A nanobody against a DUF4288 domain-containing protein

The surface we are looking at is a patch of strands and connecting loops, where aromatic and aliphatic side chains lie among acidic ones. It belongs to a DUF4288 domain-containing protein from Pseudomonadota, and our sequence may be just one domain of that protein.

Here is the target: MALVYVTDIEYQADIKVFAVNERYQADLCFFEVDRDYKANTEAKWFFEDKDYKATVKIYWVEHEYQADLKVFRVTQEHLAGWQKSHRLITRLGKYTY

And here is the starting binder, a nanobody of 119 residues: QVQLVESGGGLVQAGGTLKLSCAASGSIDFVIRRAWYRQAPGKQRELVASIIIRDGINYADSVKGRFTISKDNAENTLYLRMNSLKPEDTAVYYCKALLLEGNRLETYWGQGTQVTVSS

The predicted pose of the binder on its target:
């Protein structure tokens, strides 16, 4: 489950993310969902309004070299998913099983 | 491309009220964060208030209870209502948008609007 809180403060983030321009460059393709119960995989992101509700806090970085994770937003749910093996698999959803 | 245009600044006496607007032109498909910053002469630009996606709101401690950030998605406009203004609120106020255009992270700033609070 990926309940994502976006922080303005880099050191408060669990994961620094960078948005890539092309899908093949991404570690993870994410699909935004409009309800928390729909965020039932790490690739389906519900953006939380409070940090205490979130499973992960992220900070958006401007450069690829600053990032822990490269992401690509998809607009179709079936396109969401991990694109490659990554050290952060299972880290976006604390209770994802 | 997105352009941000602030308005609503001006001169006001202490205790007064102003409402700032930041109109966005262009496509704002996926907005991560919208914010007001301010910069007083000789000081660093500082965050005043922000709205993140899903309407999470944050305020600087110095403005809590006096300022209210809001948005109108239909008009693509961000607002800052400033009540109980103090001379230390004097600054140029800037709006900022952090968004994805397609899949490119973009940061946009407005040109700023002057707020002057006289004692």
């Amino acid at each position: 489950m990926a309940l994502v809180y976006v922080t303005d403060i880099e050191y408060q983030a669990d994961i620094k993310v960078f948005a890539v321009n092309e899908r093949y460059q991404a570690d993870l393709c994410f699909f935004e969902v409009d309800r928390d119960y729909k965020a039932n995989t790490e690739a389906k992101w519900f953006f939380e309004d409070k940090d205490y509700k979130a499973t992960v806090k992220i900070y958006w970085v401007e450069h690829e070299y600053q990032a822990d994770l490269k992401v690509f937003r998809v607009t179709q749910e079936h396109l969401a998913g991990w694109q490659k093996s990554h050290r952060l698999i299972t880290r976006l959803g604390k209770y994802t099983y | 491309q997105v352009q941000l245009v602030e308005s609503g600044g001006g001169l006001v006496q202490a205790g007064g009220t102003l409402k700032l607007s930041c109109a966005a032109s262009g496509s704002i498909d996926f907005v991560i964060r919208r914010a007001w910053y301010r910069q007083a002469p000789g000081k660093q630009r500082e965050l005043v208030a922000s709205i993140i996606i899903r309407d999470g709101i944050n305020y600087a401690d110095s403005v809590k209870g006096r300022f209210t950030i809001s948005k109108d998605n239909a008009e693509n406009t961000l607002y800052l209502r400033m009540n109980s203004l103090k001379p230390e609120d004097t600054a140029v106020y800037y709006c900022k948008a952090l968004l994805l255009e397609g899949n490119r992270l973009e940061t946009y700033w407005g040109q700023g609007t002057q707020v002057t609070v006289s004692s």

Residues are numbered sequentially along each chain, with no antibody numbering scheme. Every structure and every change in binding we discuss is computed, and none is measured. Each step mutates the best design so far, which I call the incumbent, and is judged against it. We begin with a design that has no reliable pose on the target.

Step 1. We start with R104Y in CDR3, where the binder's Arg104 has no contacts we can trust. With this mutation, the binder is likely on par with the incumbent. The pose stays uncertain, so exchanging a charge for an aromatic ring tells us little, and we keep the arginine.

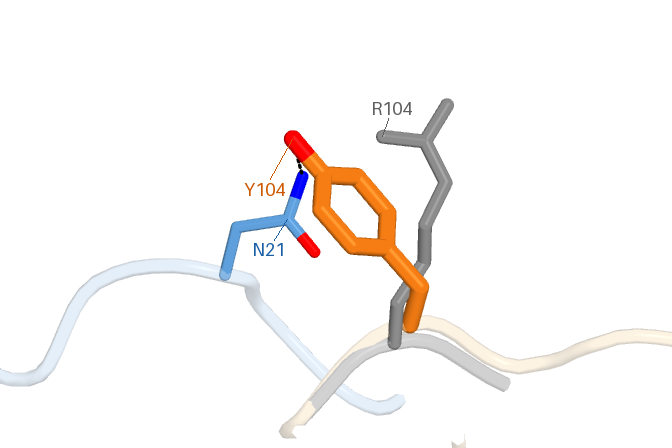
R104Y near target Asn21, with the old side chain in gray, the new one in orange and target residues in blue. Dashes in these pictures mark polar contacts in a single prediction; the text goes by what most predictions agree on, which may be fewer bonds.

Step 2. Next is I32T, at a CDR1 isoleucine whose partners we cannot yet assign. Set against the incumbent, this variant is a weaker predicted binder, and we drop it. There is still no settled pose. Threonine is smaller and more polar, so perhaps the position needs hydrophobic bulk.

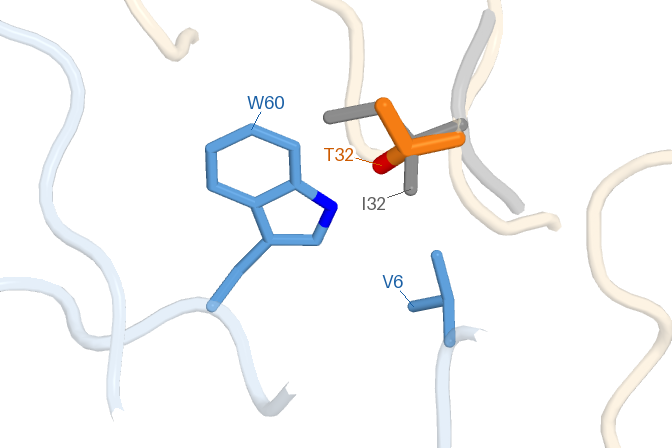
I32T with target Val6 and Trp60.

Step 3. Now come L100V and R104Q together, both in CDR3, and neither original residue has a dependable contact. Were the binder to take on this pair, we would expect a loss of binding. One mutation shortens a hydrophobic side chain and the other removes a charge, but with the pose unresolved and both made at once, we cannot blame either. The incumbent stays.

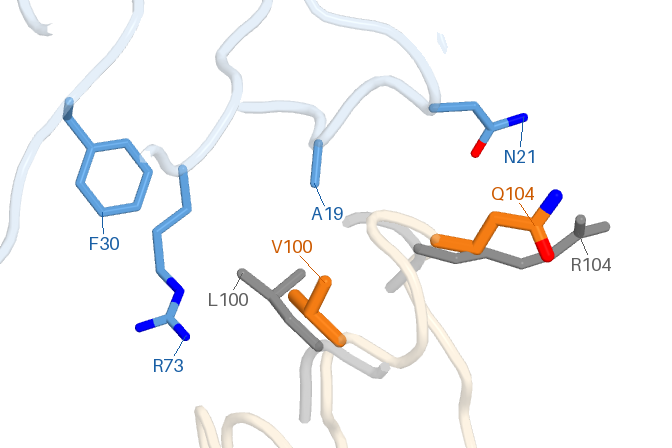
L100V and R104Q with target Ala19, Asn21, Phe30 and Arg73.

Step 4. I52D and R54D put two aspartates into CDR2, replacing residues that also lack an established place on the target. The prediction for this pair is a setback, so we leave it behind. Again the complex is uncertain. Adding negative charge against a surface with several acids could be costly, as could losing the isoleucine, and this step cannot separate the two.

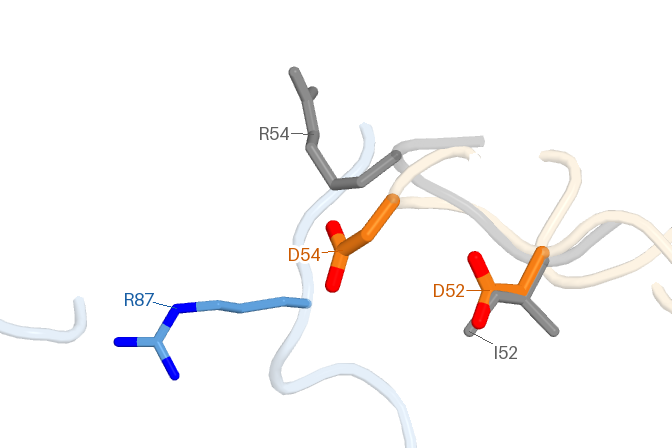
I52D and R54D with target Arg87, the old binder laid onto the new pose.

Step 5. G56A adds a methyl group in CDR2, where the binder's Gly56 has no known partner. This is likely a better binder than the incumbent, and it takes over. We now have a credible pose, with Ala56 resting against target Asp49. The methyl supplies a little packing, and because alanine allows fewer backbone conformations than glycine, it may also steady the loop.

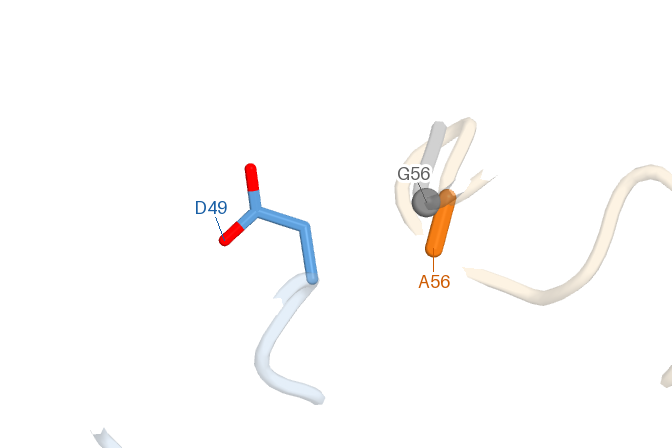
G56A with target Asp49.

Step 6. We combine R33Q in CDR1 with R104I in CDR3. The binder's Arg33 lies against target Asp8 and forms a salt bridge with it, while Arg104 only grazes target Asn21. The double variant comes out as a stronger predicted binder, and both mutations go forward. Gln33 just brushes Asp8, and Ile104 now packs against Asn21. So the pair can afford to give up a salt bridge. Closer packing at 104 may compensate, or glutamine may be cheaper to bury than arginine, but neither mutation is tested alone.

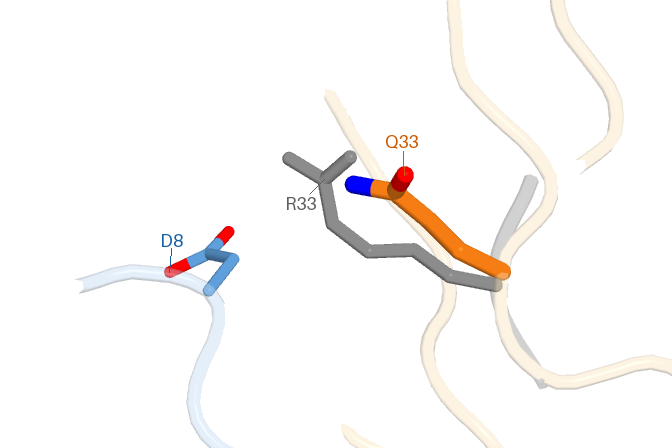
R33Q with target Asp8.

Step 7. Here we have I32V and N58P. The binder's Ile32 sits against target Trp60, and Asn58, in CDR2, makes slight contact with target Asp8. Taking on both would bring a large loss of predicted binding, so we keep neither. The pose is no longer reliable. Valine may be too short to cover the tryptophan ring, which would fit the threonine result in step 2. But proline removes a backbone hydrogen-bond donor and could distort the binder, so either may be responsible.

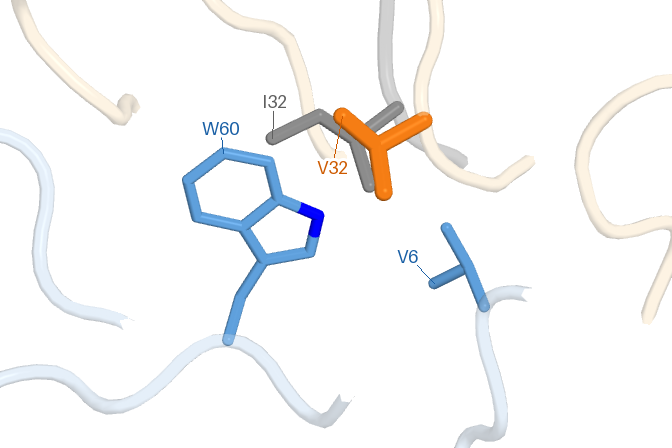
I32V with target Val6 and Trp60.

Step 8. L105S changes a CDR3 leucine that also leans on target Trp60. The computed verdict is a major setback, and the leucine stays. With serine, the binder has no convincing placement. This is a single mutation, so we can pin the loss on this position, presumably because a small hydroxyl side chain cannot replace leucine's nonpolar contact with the indole.

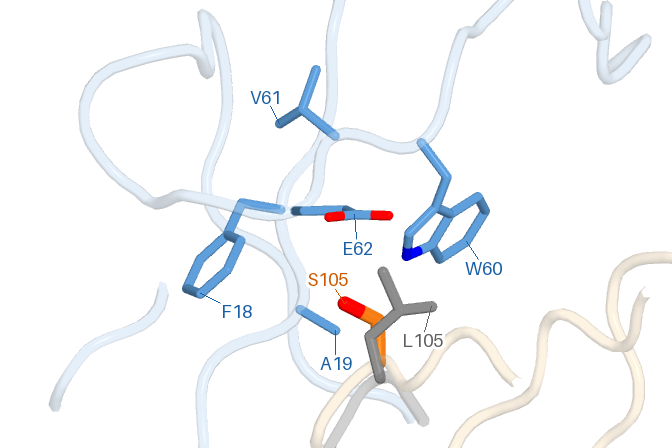
L105S with target Phe18, Ala19, Trp60, Val61 and Glu62.

Step 9. Staying in CDR3, we try L100T, where the binder's leucine lies against target Arg73. This is likely a far poorer binder than the incumbent, and we discard it. Confidence in the pose goes too. Remember that arginine has a long hydrocarbon stem, which a leucine can pack along. Threonine, like the valine in step 3, is shorter and branches near the backbone, so it may not reach.

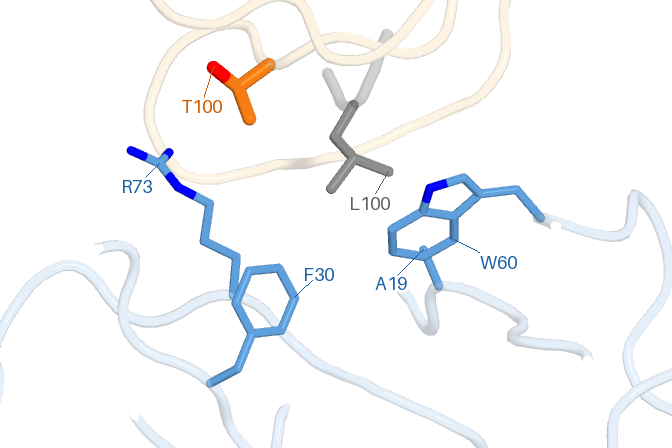
L100T with target Ala19, Phe30, Trp60 and Arg73.

Step 10. N58E alters the binder asparagine that lightly touches target Asp8. Beside the incumbent, this variant is modelled as a weaker binder, and we retain Asn58. Glu58 does form a hydrogen bond to target Tyr5. Elsewhere, binder Arg54 gains a salt bridge with target Glu32, and binder Leu98 meets target Trp60. But the new carboxylate sits close to Asp8, and repulsion between the two plausibly outweighs those gains.

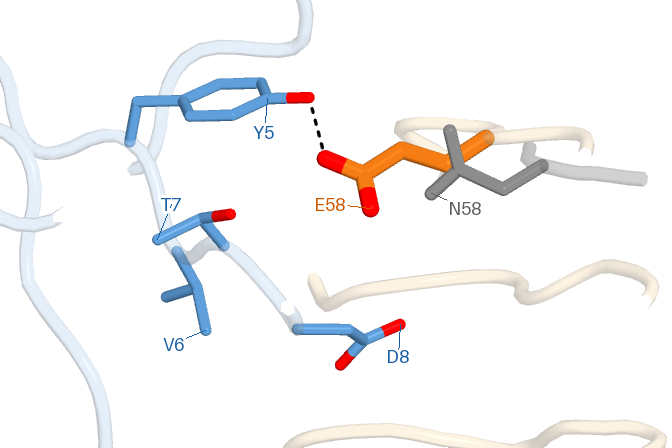
N58E with target Tyr5, Val6, Thr7 and Asp8.

Step 11. I52F puts a ring where the binder's isoleucine packs against target Val6 and Asp8. If we adopted it, we would expect binding to decline, so isoleucine remains. Phe52 keeps those partners and reaches target Thr7 as well. The contacts alone do not explain the loss, though a broad, rigid ring may fit this spot less comfortably.

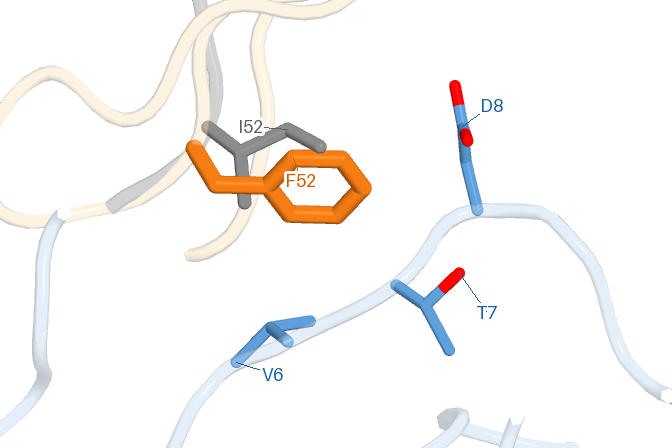
I52F with target Val6, Thr7 and Asp8.

Step 12. R54G removes a CDR2 side chain altogether. The binder's Arg54 packs against target Phe46 and Phe47 and makes a hydrogen bond to the Phe47 backbone. The predicted result is a large improvement, and we have a new incumbent. Gly54 only skims target Phe47, Glu48 and Asp49, but look at its neighbours: Ala56 now packs against target Tyr5, and Asn58 forms a hydrogen bond to target Asp8. My reading is that losing the side chain, or gaining backbone freedom, lets the whole loop seat better. The aspartate in step 4 would not offer that same freedom.

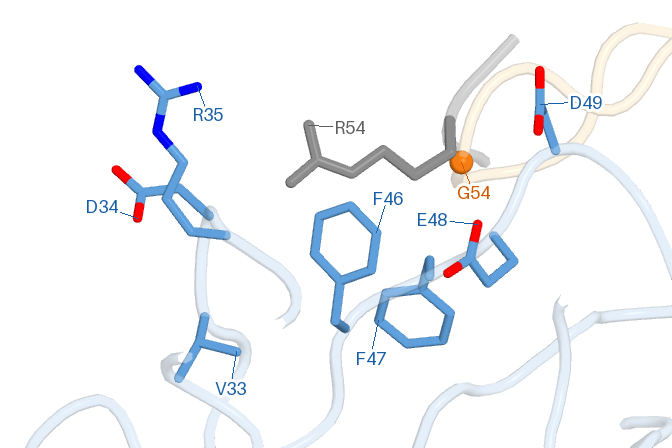
R54G with target Val33, Asp34, Arg35, Phe46, Phe47, Glu48 and Asp49.

Step 13. E106K reverses the charge of a CDR3 glutamate that has no consistent contact with the target. This binder is likely level with the incumbent, which keeps its place. Lysine finds no lasting partner either, so the position probably lies too far from the target for its charge to matter much.

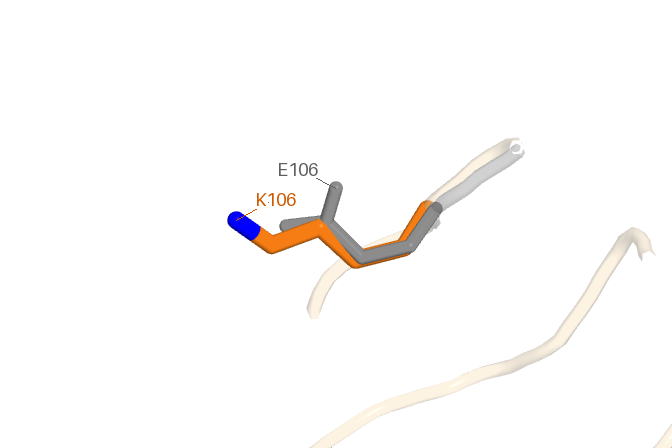
E106K, with no target residue close enough to be drawn.

Step 14. Now we pair F30D with I104Y. The binder's Phe30, in CDR1, nestles among the target's own Phe30, Glu32, Phe47 and Arg73, while binder Ile104 touches target Asn21. Compared with the incumbent, this variant is a much weaker predicted binder, and we reject it. It has no trustworthy pose. Putting a carboxylate among aromatic rings and beside a glutamate is the natural suspect. Still, we cannot clear the tyrosine, since its neutral showing in step 1 comes from a design without a settled pose.

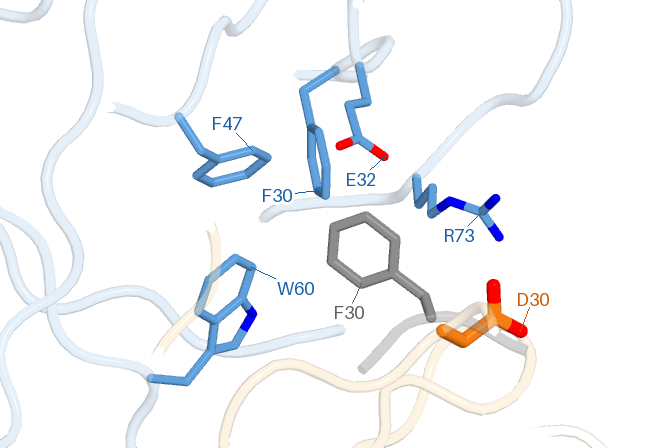
F30D with target Phe30, Glu32, Phe47, Trp60 and Arg73, the variant laid onto the earlier design's pose.

Step 15. I52G strips away the binder side chain that lies on target Val6 and Asp8. Making this mutation would be expected to cost binding, so we decline it. Gly52 holds no stable contact, and the hydrogen bond from binder Asn58 to Asp8 disappears, although binder Leu100 picks up target Trp60. Taken with the phenylalanine result, and less directly the aspartate, this suggests that position 52 needs a medium-sized aliphatic side chain.

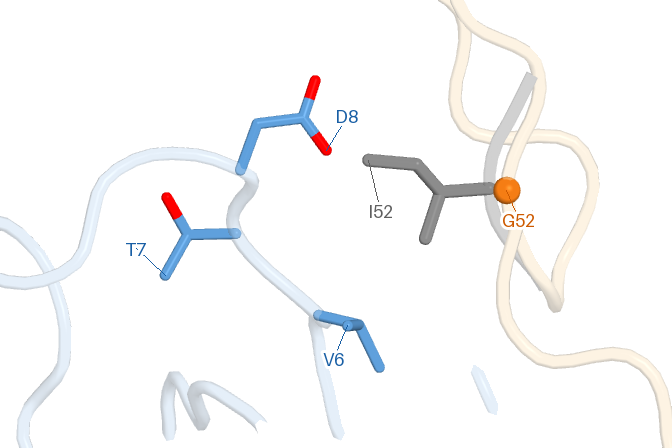
I52G with target Val6, Thr7 and Asp8.

Step 16. I53V trims a carbon from the binder isoleucine that packs against target Val6 and Phe47. In the prediction, this is a neutral change, and the incumbent stands. Valine keeps both partners, which probably explains the tolerance. The binder's Phe30 loses contact with target Phe30 and Glu32, without an evident cost.

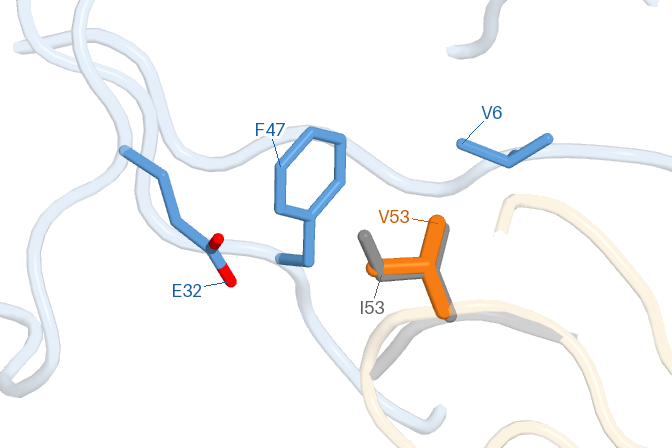
I53V with target Val6, Glu32 and Phe47.

The best design overall is therefore the one from step 12, carrying R33Q, R54G, G56A and R104I. It is predicted to bind far better than the start, and its modelled interface is confident.

Here is its sequence: QVQLVESGGGLVQAGGTLKLSCAASGSIDFVIQRAWYRQAPGKQRELVASIIIGDAINYADSVKGRFTISKDNAENTLYLRMNSLKPEDTAVYYCKALLLEGNILETYWGQGTQVTVSS

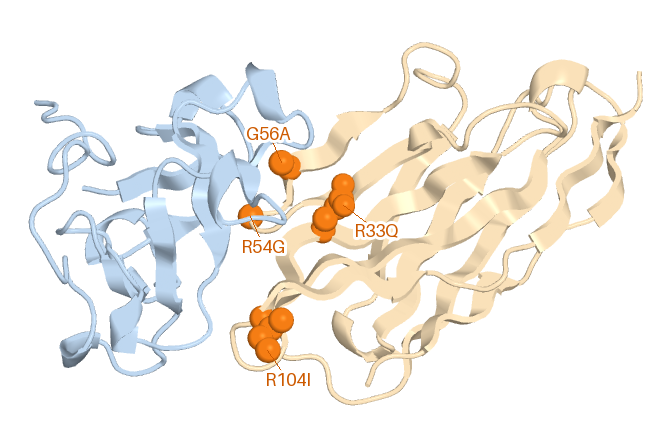
The whole final complex, with the target in pale blue, the binder in pale orange and the side chains that differ from the start as orange spheres.

So what does this target want from a binder? The predictions favor hydrophobic cover for its aromatic rings and for Arg73. Binder Leu105 and Ile32 cover target Trp60, and Leu100 lies along Arg73. Shorter, polar replacements fare badly at all three. The binder's Phe30 sits between target Phe30, Glu32, Phe47 and Arg73 and looks worth keeping aromatic, though it is never changed alone. Nearby, binder Asp29 forms a salt bridge with Arg73, and Asn103 packs against target Phe72 and bonds to the Arg73 backbone, both untested by mutation. Binder Ile104, which arrives as part of a pair, rests on target Asn21.

In CDR2, the predictions favor aliphatic side chains over target Val6, with isoleucine at 52 and isoleucine or valine at 53, followed by glycine at 54 and alanine at 56, against target Tyr5 and Asp49. Around target Asp8 they favor neutral hydrogen-bond donors, supplied in the final model by binder Gln33, Ser50 and Asn58. What they advise against is an acid next to Asp8, a ring or a gap at 52, and keeping the bulky arginine at 54, however well connected it looks.